# Reading the interface between a minibinder and an ESAT-6-like protein

The surface covered by this 91-residue minibinder is a helical face of an ESAT-6-like protein from Eubacteriales. It is rich in leucine, isoleucine and aromatic side chains, with charged residues scattered among them.

Target sequence: MNIGIKSDDVKTQAQQITGQAMQEYTELRSFLDTIVNSKLPELWQGAGAEAYITRYQELAPSFQAIQDLIQDIGTGLQQNATYYEEADQAASAANSGR

Starting binder: MEKIVDNEFDLIAYYIRQQGLPTVERYLKEFKRKFKEALRKAKSEDEKNLAFIFMNMGAGEAVEALDKGDPKGAEEAFKEHIEELKEAFGL

The two are predicted to dock like this:
């Protein structure tokens, strides 16, 4: 508690922001999964709807990539709180140079 | 739900800016604008759900292209889904 109080407060806030964003994205995923699986066949008949459902399922890795981006942003915020240095050091430390 | 989608657009914009792709970001902003127009014209929950589906597909395809190092593909994904929103909602 006593050491790095200011840095710990910023790290706590960064963790809260990342957690909130992850929770919101999870809600979005659940909402859209429900629509695609339960509602889209009723809203949009025929081969077009089947093609969209198939394509939606193929995008699962891309939807995962958005969740990974939330974590990468949270990591960058925590690293900025630890150091004064800018995003280039946070990016280097977080392997975002990828 | 609309606020949650705004946050998703912000995340994707951040991803695009980290890669130094201002043209892709411009198409993302145009895509977001068309999505918002479609939501305003939607007259039922079914139409709103369709707009959310188009939004998510465009976002997913653009992210897929960016992950493959294909910024032109991301531009085309946004452009294609802008046209789909326009056709479906009479924009």
């Amino acid at each position: 508690m006593n050491i790095g109080i200011k840095s710990d407060d910023v790290k706590t806030q960064a963790q809260q922001i990342t957690g909130q964003a992850m929770q919101e994205y999870t809600e979005l995923r659940s909402f859209l999964d429900t629509i695609v699986n339960s509602k889209l066949p009723e809203l949009w008949q025929g081969a077009g709807a089947e093609a969209y459902i198939t394509r939606y399922q193929e995008l699962a890795p891309s939807f995962q990539a958005i969740q990974d981006l939330i974590q990468d942003i949270g990591t960058g915020l925590q690293q900025n709180a630890t150091y004064y240095e800018e995003a280039d050091q946070a990016a280097s430390a977080a392997n975002s140079g990828r | 739900m609309e606020k949650i989608v705004d946050n998703e657009f912000d995340l994707i914009a951040y991803y695009i800016r980290q890669q130094g792709l201002p043209t892709v970001e411009r198409y993302l902003k145009e895509f977001k604008r068309k999505f918002k127009e479609a939501l305003r014209k939607a007259k039922s929950e079914d139409e709103k759900n369709l707009a959310f589906i188009f939004m998510n597909m465009g976002a997913g395809e653009a992210v897929e292209a960016l992950d493959k190092g294909d910024p032109k593909g991301a531009e085309e994904a946004f452009k294609e889904h802008i046209e789909e929103l326009k056709e479906a909602f009479g924009l």

The structures here are computed rather than measured, so read every effect on binding as a prediction. Each variant adds one mutation to the best design so far and is compared with it.

## D67→R

D67, in binder helix 3, only grazes target A65. Is D67→R predicted to bind more strongly than the starting design?

Result: Yes, stronger, and R67 is carried forward. The binder shifts, and the arginine lies against target A65, D68 and L69 and forms a salt bridge with D72. The gain may come from these contacts or simply from removing a negative charge beside an acidic patch.

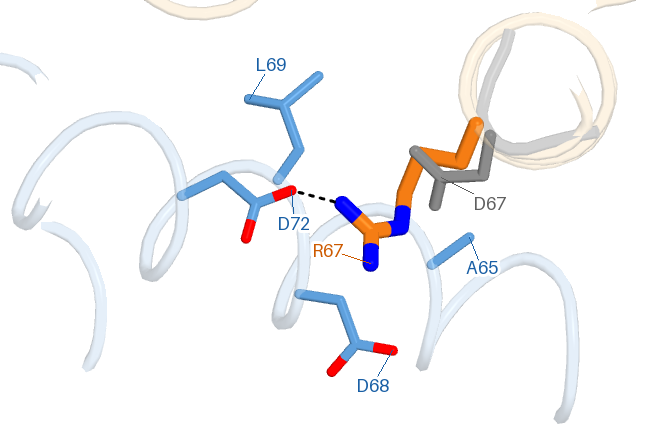
D67→R beside target A65, D68, L69 and D72, with the old binder laid onto the new pose (old side chain gray, new one orange, target residues blue). The close-ups each come from a single predicted structure, whose polar contacts are dashed; the text follows the consensus of the predictions, so the two can differ.

## E8→R

E8, in binder helix 1, rests against target Y25. For predicted binding, is E8→R an upgrade or a downgrade?

Result: A downgrade. Arginine keeps target Y25 and reaches I66, but binder N56 loses its hydrogen bond and packing with that tyrosine. A long, charged side chain may disturb this largely nonpolar spot.

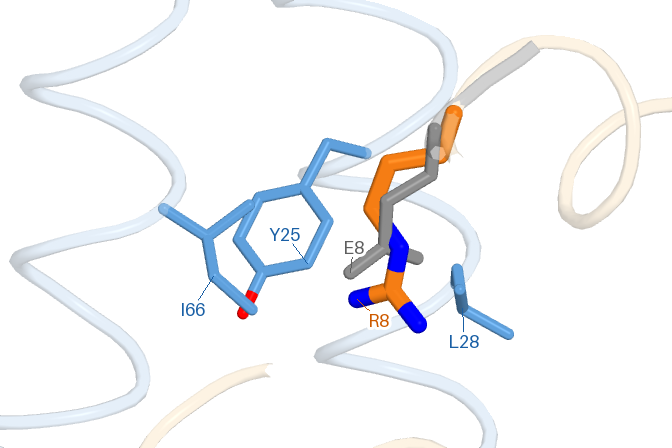
E8→R with target Y25, L28 and I66.

## N56→Y

N56, in binder helix 3, hydrogen-bonds to target Y25 and nestles against Y25, L32 and F63. Would you expect N56→Y to be affinity-enhancing, affinity-reducing or affinity-neutral?

Result: Affinity-reducing, as modelled. Tyrosine keeps those contacts and adds target R29 and Y56, but binder I53 and M57 lose some of their packing. The ring probably makes room at its neighbours' expense.

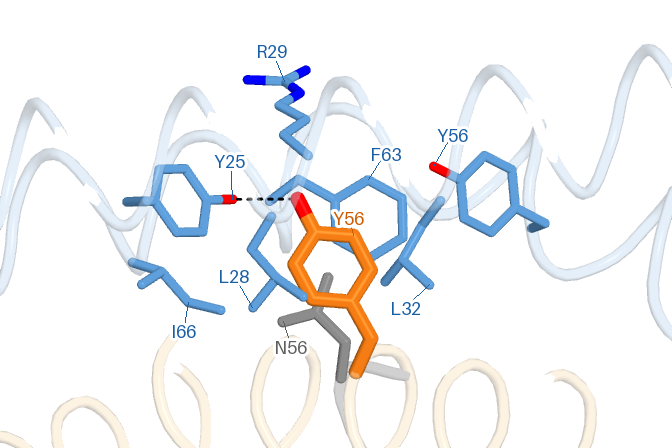
N56→Y among target Y25, R29, L32, Y56 and F63.

## E61→D

E61, in binder helix 3, lies against target L59. Is the E61→D variant predicted to be a stronger binder?

Result: No, weaker. Aspartate only brushes target R55, L59 and S62. It has the same charge but one carbon less, which suggests that reach matters here.

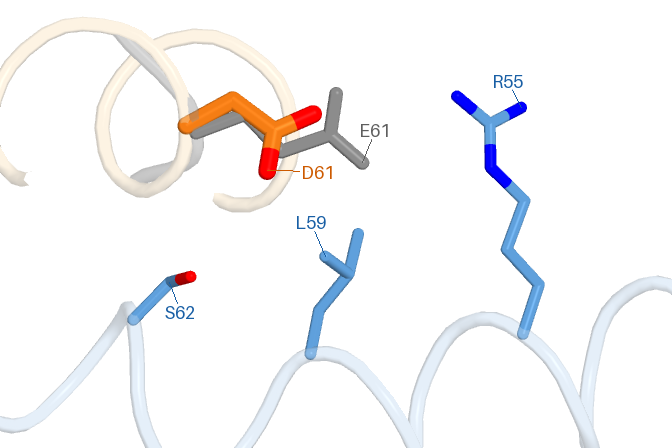
E61→D near target R55, L59 and S62.

## Y15→I

Y15, in binder helix 1, covers target L69 and I73. Is Y15→I a modelled upgrade or downgrade?

Result: A downgrade. Isoleucine touches only target L69, the binder shifts, and its L11 moves from target I73 to I70. The broad ring likely spans this hydrophobic patch better than a short, branched side chain.

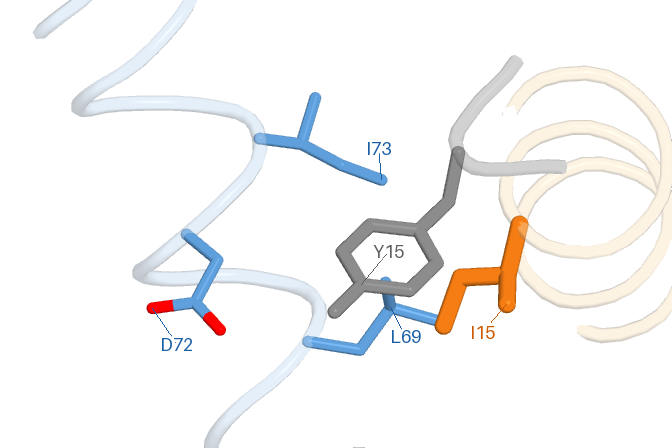
Y15→I with target L69, D72 and I73.

## D46→L

D46, in binder helix 3, forms a salt bridge with target K39 and touches L43. Is D46→L expected to enhance affinity, reduce it or leave it alone?

Result: It sharply reduces predicted affinity. No reliable bound arrangement emerges, so leucine's contacts cannot be described. Losing the charge pair with target K39 is a plausible cause.

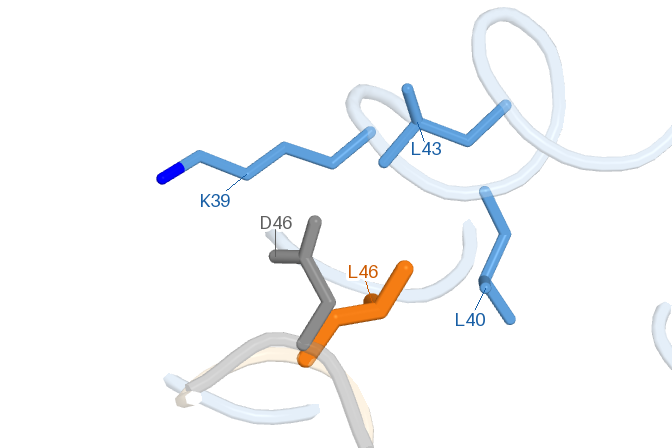
D46→L with target K39, L40 and L43.

## I53→F

I53, in binder helix 3, sits among target L32, I35, V36, Y52 and Y56. Does I53→F make a stronger binder in the prediction?

Result: No, a weaker one. Phenylalanine reaches target L59 but gives up L32 and I35, and binder F54 parts from target Y52. This pocket seems to select for shape as well as hydrophobicity.

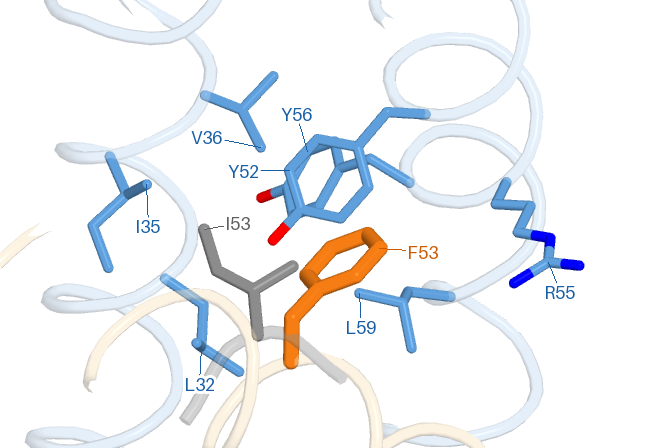
I53→F among target L32, I35, V36, Y52, Y56 and L59.

## M57→I

M57, in binder helix 3, contacts target Y52, R55, Y56, L59 and F63. For computed binding, is M57→I an upgrade or a downgrade?

Result: A downgrade. Only target Y56 and L59 remain in contact. Isoleucine branches close to the backbone and probably cannot follow the path of the longer, flexible methionine.

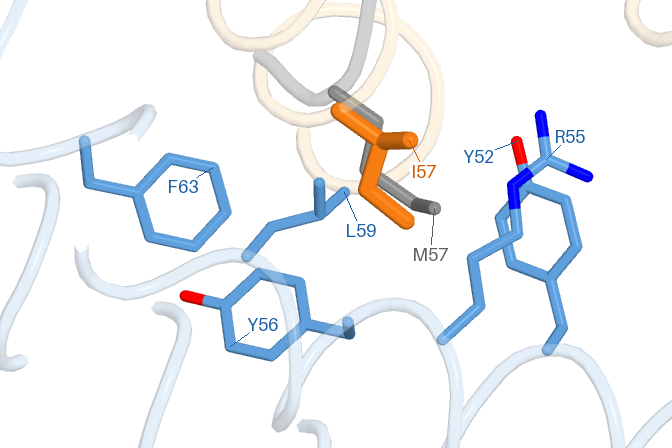
M57→I among target Y52, R55, Y56, L59 and F63.

## N49→F

N49, in binder helix 3, leans on target F31 and I35. How would you categorise the predicted effect of N49→F: enhancing, reducing or neutral?

Result: Affinity-reducing, by prediction. The ring keeps both partners and adds target K39, while binder I53 loses target L32 and I35. Extra bulk may unsettle the packing one helical turn away.

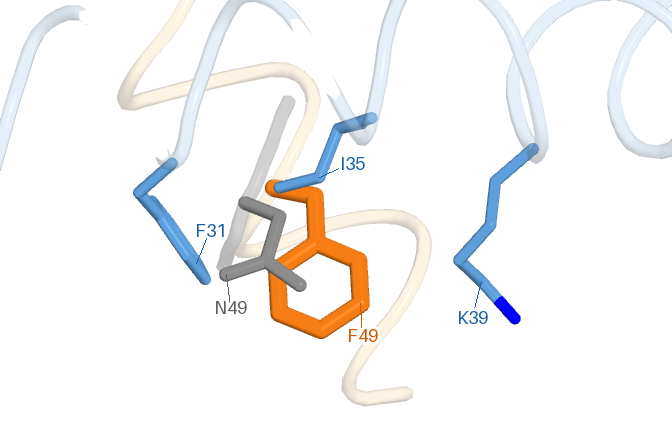
N49→F beside target F31, I35 and K39.

## E64→P

E64, in binder helix 3, hydrogen-bonds to target S62 and touches both S62 and A65. Is E64→P expected to bind more strongly?

Result: No, about equivalently, so E64 stays. Proline retains only target A65, suggesting that the hydrogen bond contributes little. Proline often strains a helix, and the contacts do not explain why it is tolerated.

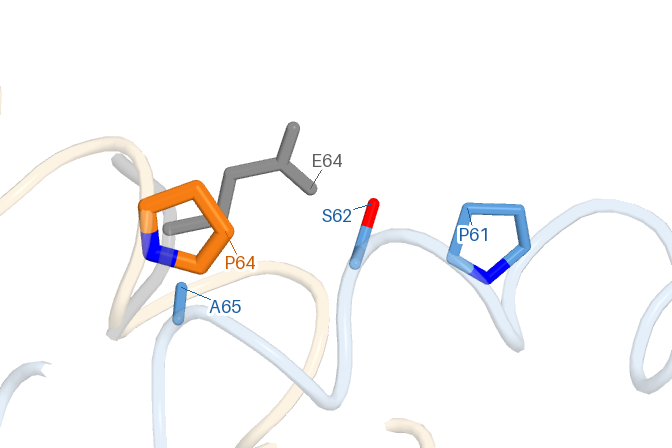
E64→P near target P61, S62 and A65.

## N7→W

In binder helix 1, N7 makes a hydrogen bond to target E24. Is N7→W a predicted upgrade or downgrade?

Result: A downgrade. Tryptophan loses that bond and lies against target I17 and A21. The new nonpolar contact apparently does not repay the lost polar one.

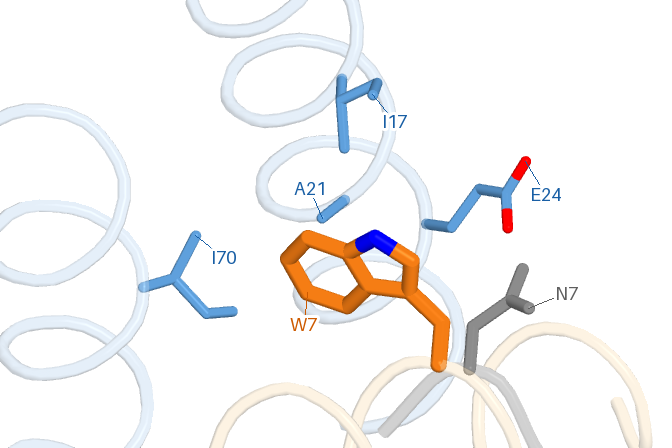
N7→W with target I17, A21, E24 and I70.

## M57→F

Binder M57 still reaches target Y52, R55, Y56, L59 and F63. Should we expect M57→F to enhance, reduce or preserve affinity?

Result: Computed affinity is greatly reduced. Phenylalanine keeps all but target F63, while binder I53, N56 and E64 each lose a contact. Together with M57→I, this suggests a site that needs a flexible, unbranched chain.

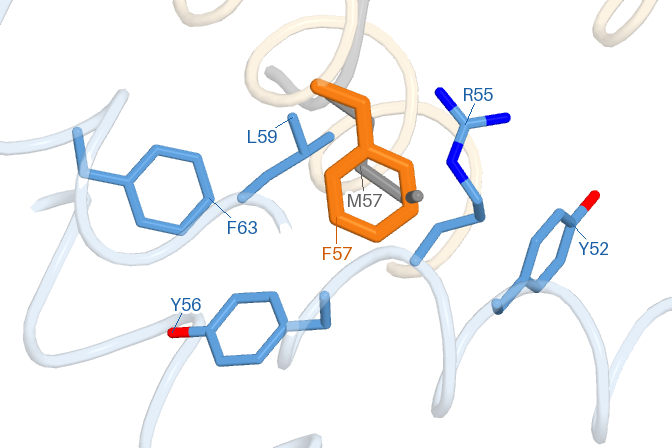
M57→F among target Y52, R55, Y56, L59 and F63.

## V63→Y

V63, in binder helix 3, fits against target A65, I66 and L69. Is V63→Y modelled as a stronger binder?

Result: No, weaker. Tyrosine has the same partners, but binder V5, N49 and I53 lose contacts farther away. The larger side chain may slightly pry the surfaces apart.

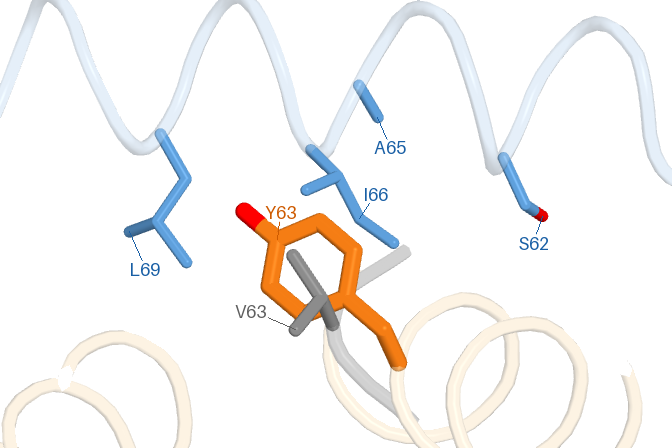
V63→Y beside target S62, A65, I66 and L69.

## E8→L

Back in helix 1, binder E8 lies against target Y25. For modelled binding, is E8→L an upgrade or a downgrade?

Result: An upgrade, and L8 joins R67 in the best design so far. Leucine also rests on target Y25; elsewhere, binder R67 gains a salt bridge with target D68, and binder V5 loses target L28. An uncharged, hydrophobic side chain probably suits this aromatic neighbour better than glutamate or arginine does.

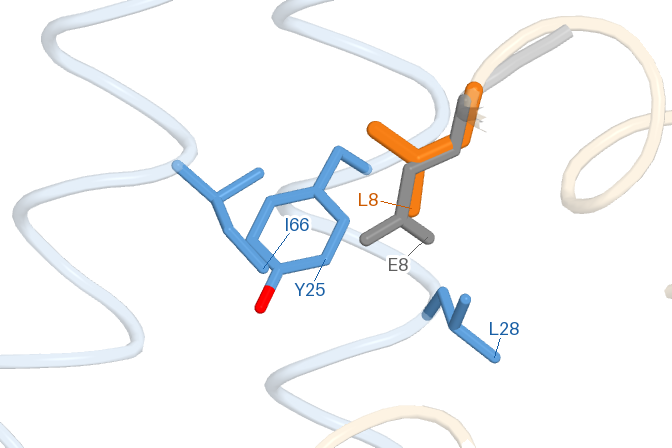
E8→L with target Y25, L28 and I66.

## F54→E

F54, in binder helix 3, lies against the aromatic target residues W44 and Y52. In the prediction, is F54→E affinity-enhancing, affinity-reducing or affinity-neutral?

Result: Affinity-enhancing, as computed, and E54 is kept. Glutamate trades the ring contacts for a hydrogen bond to target Y52, while binder R67 loses its salt bridge to target D68 and its contact with L69. A partner for the tyrosine's hydroxyl may be worth more here than aromatic packing.

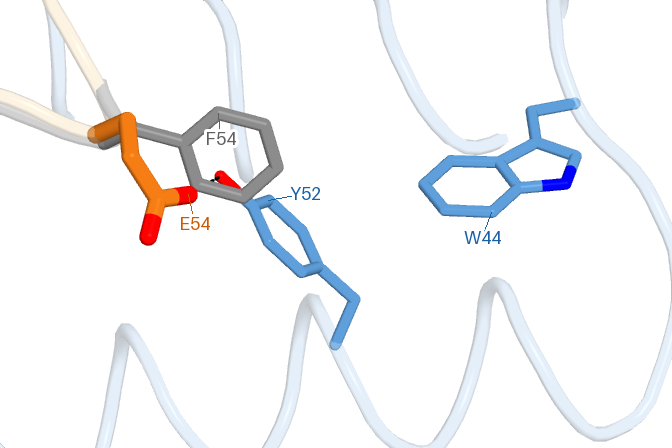
F54→E beside target W44 and Y52.

## E54→Q

Binder E54 now hydrogen-bonds to target Y52. Is E54→Q predicted to bind more strongly?

Result: No, about the same, so E54 remains. Glutamine makes the same hydrogen bond, which suggests that polar bonding matters here more than negative charge.

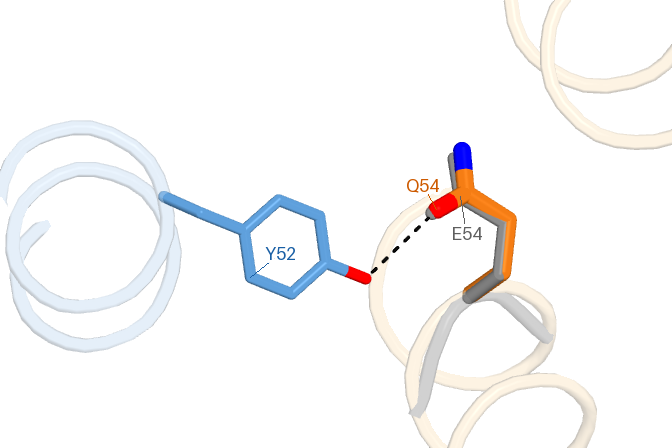
E54→Q beside target Y52.

## R67→A

Binder R67 touches target A65 and D68 and forms a salt bridge with D72. Is R67→A an upgrade or a downgrade in predicted binding?

Result: Neither; it is a sideways move, and R67 stays. Alanine makes no lasting contact with the target yet does about as well. The earlier gain therefore probably owed more to removing aspartate than to adding a salt bridge.

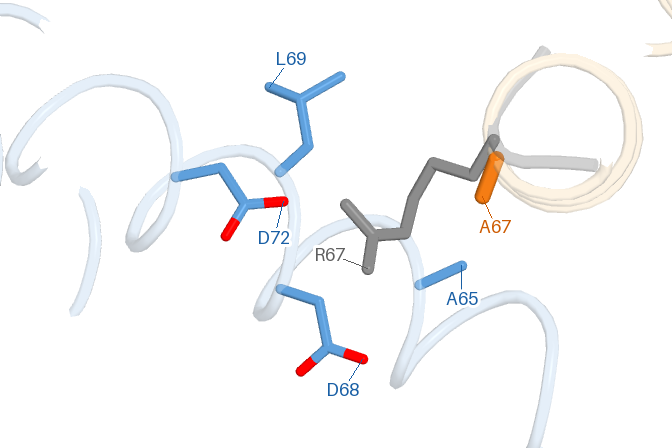
R67→A with target A65, D68, L69 and D72.

## What this target wants from a binder

The best design overall is E8→L/F54→E/D67→R. It is predicted to bind far better than the start, and its interface is modelled with confidence.

Final binder: MEKIVDNLFDLIAYYIRQQGLPTVERYLKEFKRKFKEALRKAKSEDEKNLAFIEMNMGAGEAVEALRKGDPKGAEEAFKEHIEELKEAFGL

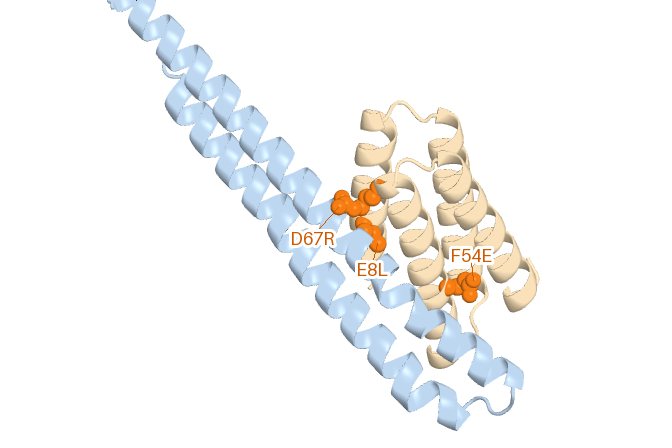
The whole final complex, with the target pale blue, the binder pale orange and the side chains of E8→L/F54→E/D67→R as orange spheres.

The predictions favor a closely fitted binder helix 3, with branched I53 and flexible M57 against the hydrophobic patch around target Y52 and Y56, and compact residues at binder positions 49, 56 and 63. Around this core they favor binder D46 paired with target K39, a hydrogen-bonding glutamate or glutamine at binder position 54, and the full reach of glutamate at 61. On binder helix 1 they favor polar N7, hydrophobic L8 and aromatic Y15.

Binder positions 64 and 67 appear more forgiving, though aspartate at 67 is best avoided beside target D68 and D72. The predictions argue most strongly against leucine at binder position 46 and phenylalanine at 57. They also disfavor adding large rings to this face of the binder, where any new contacts tend to come at the cost of existing ones.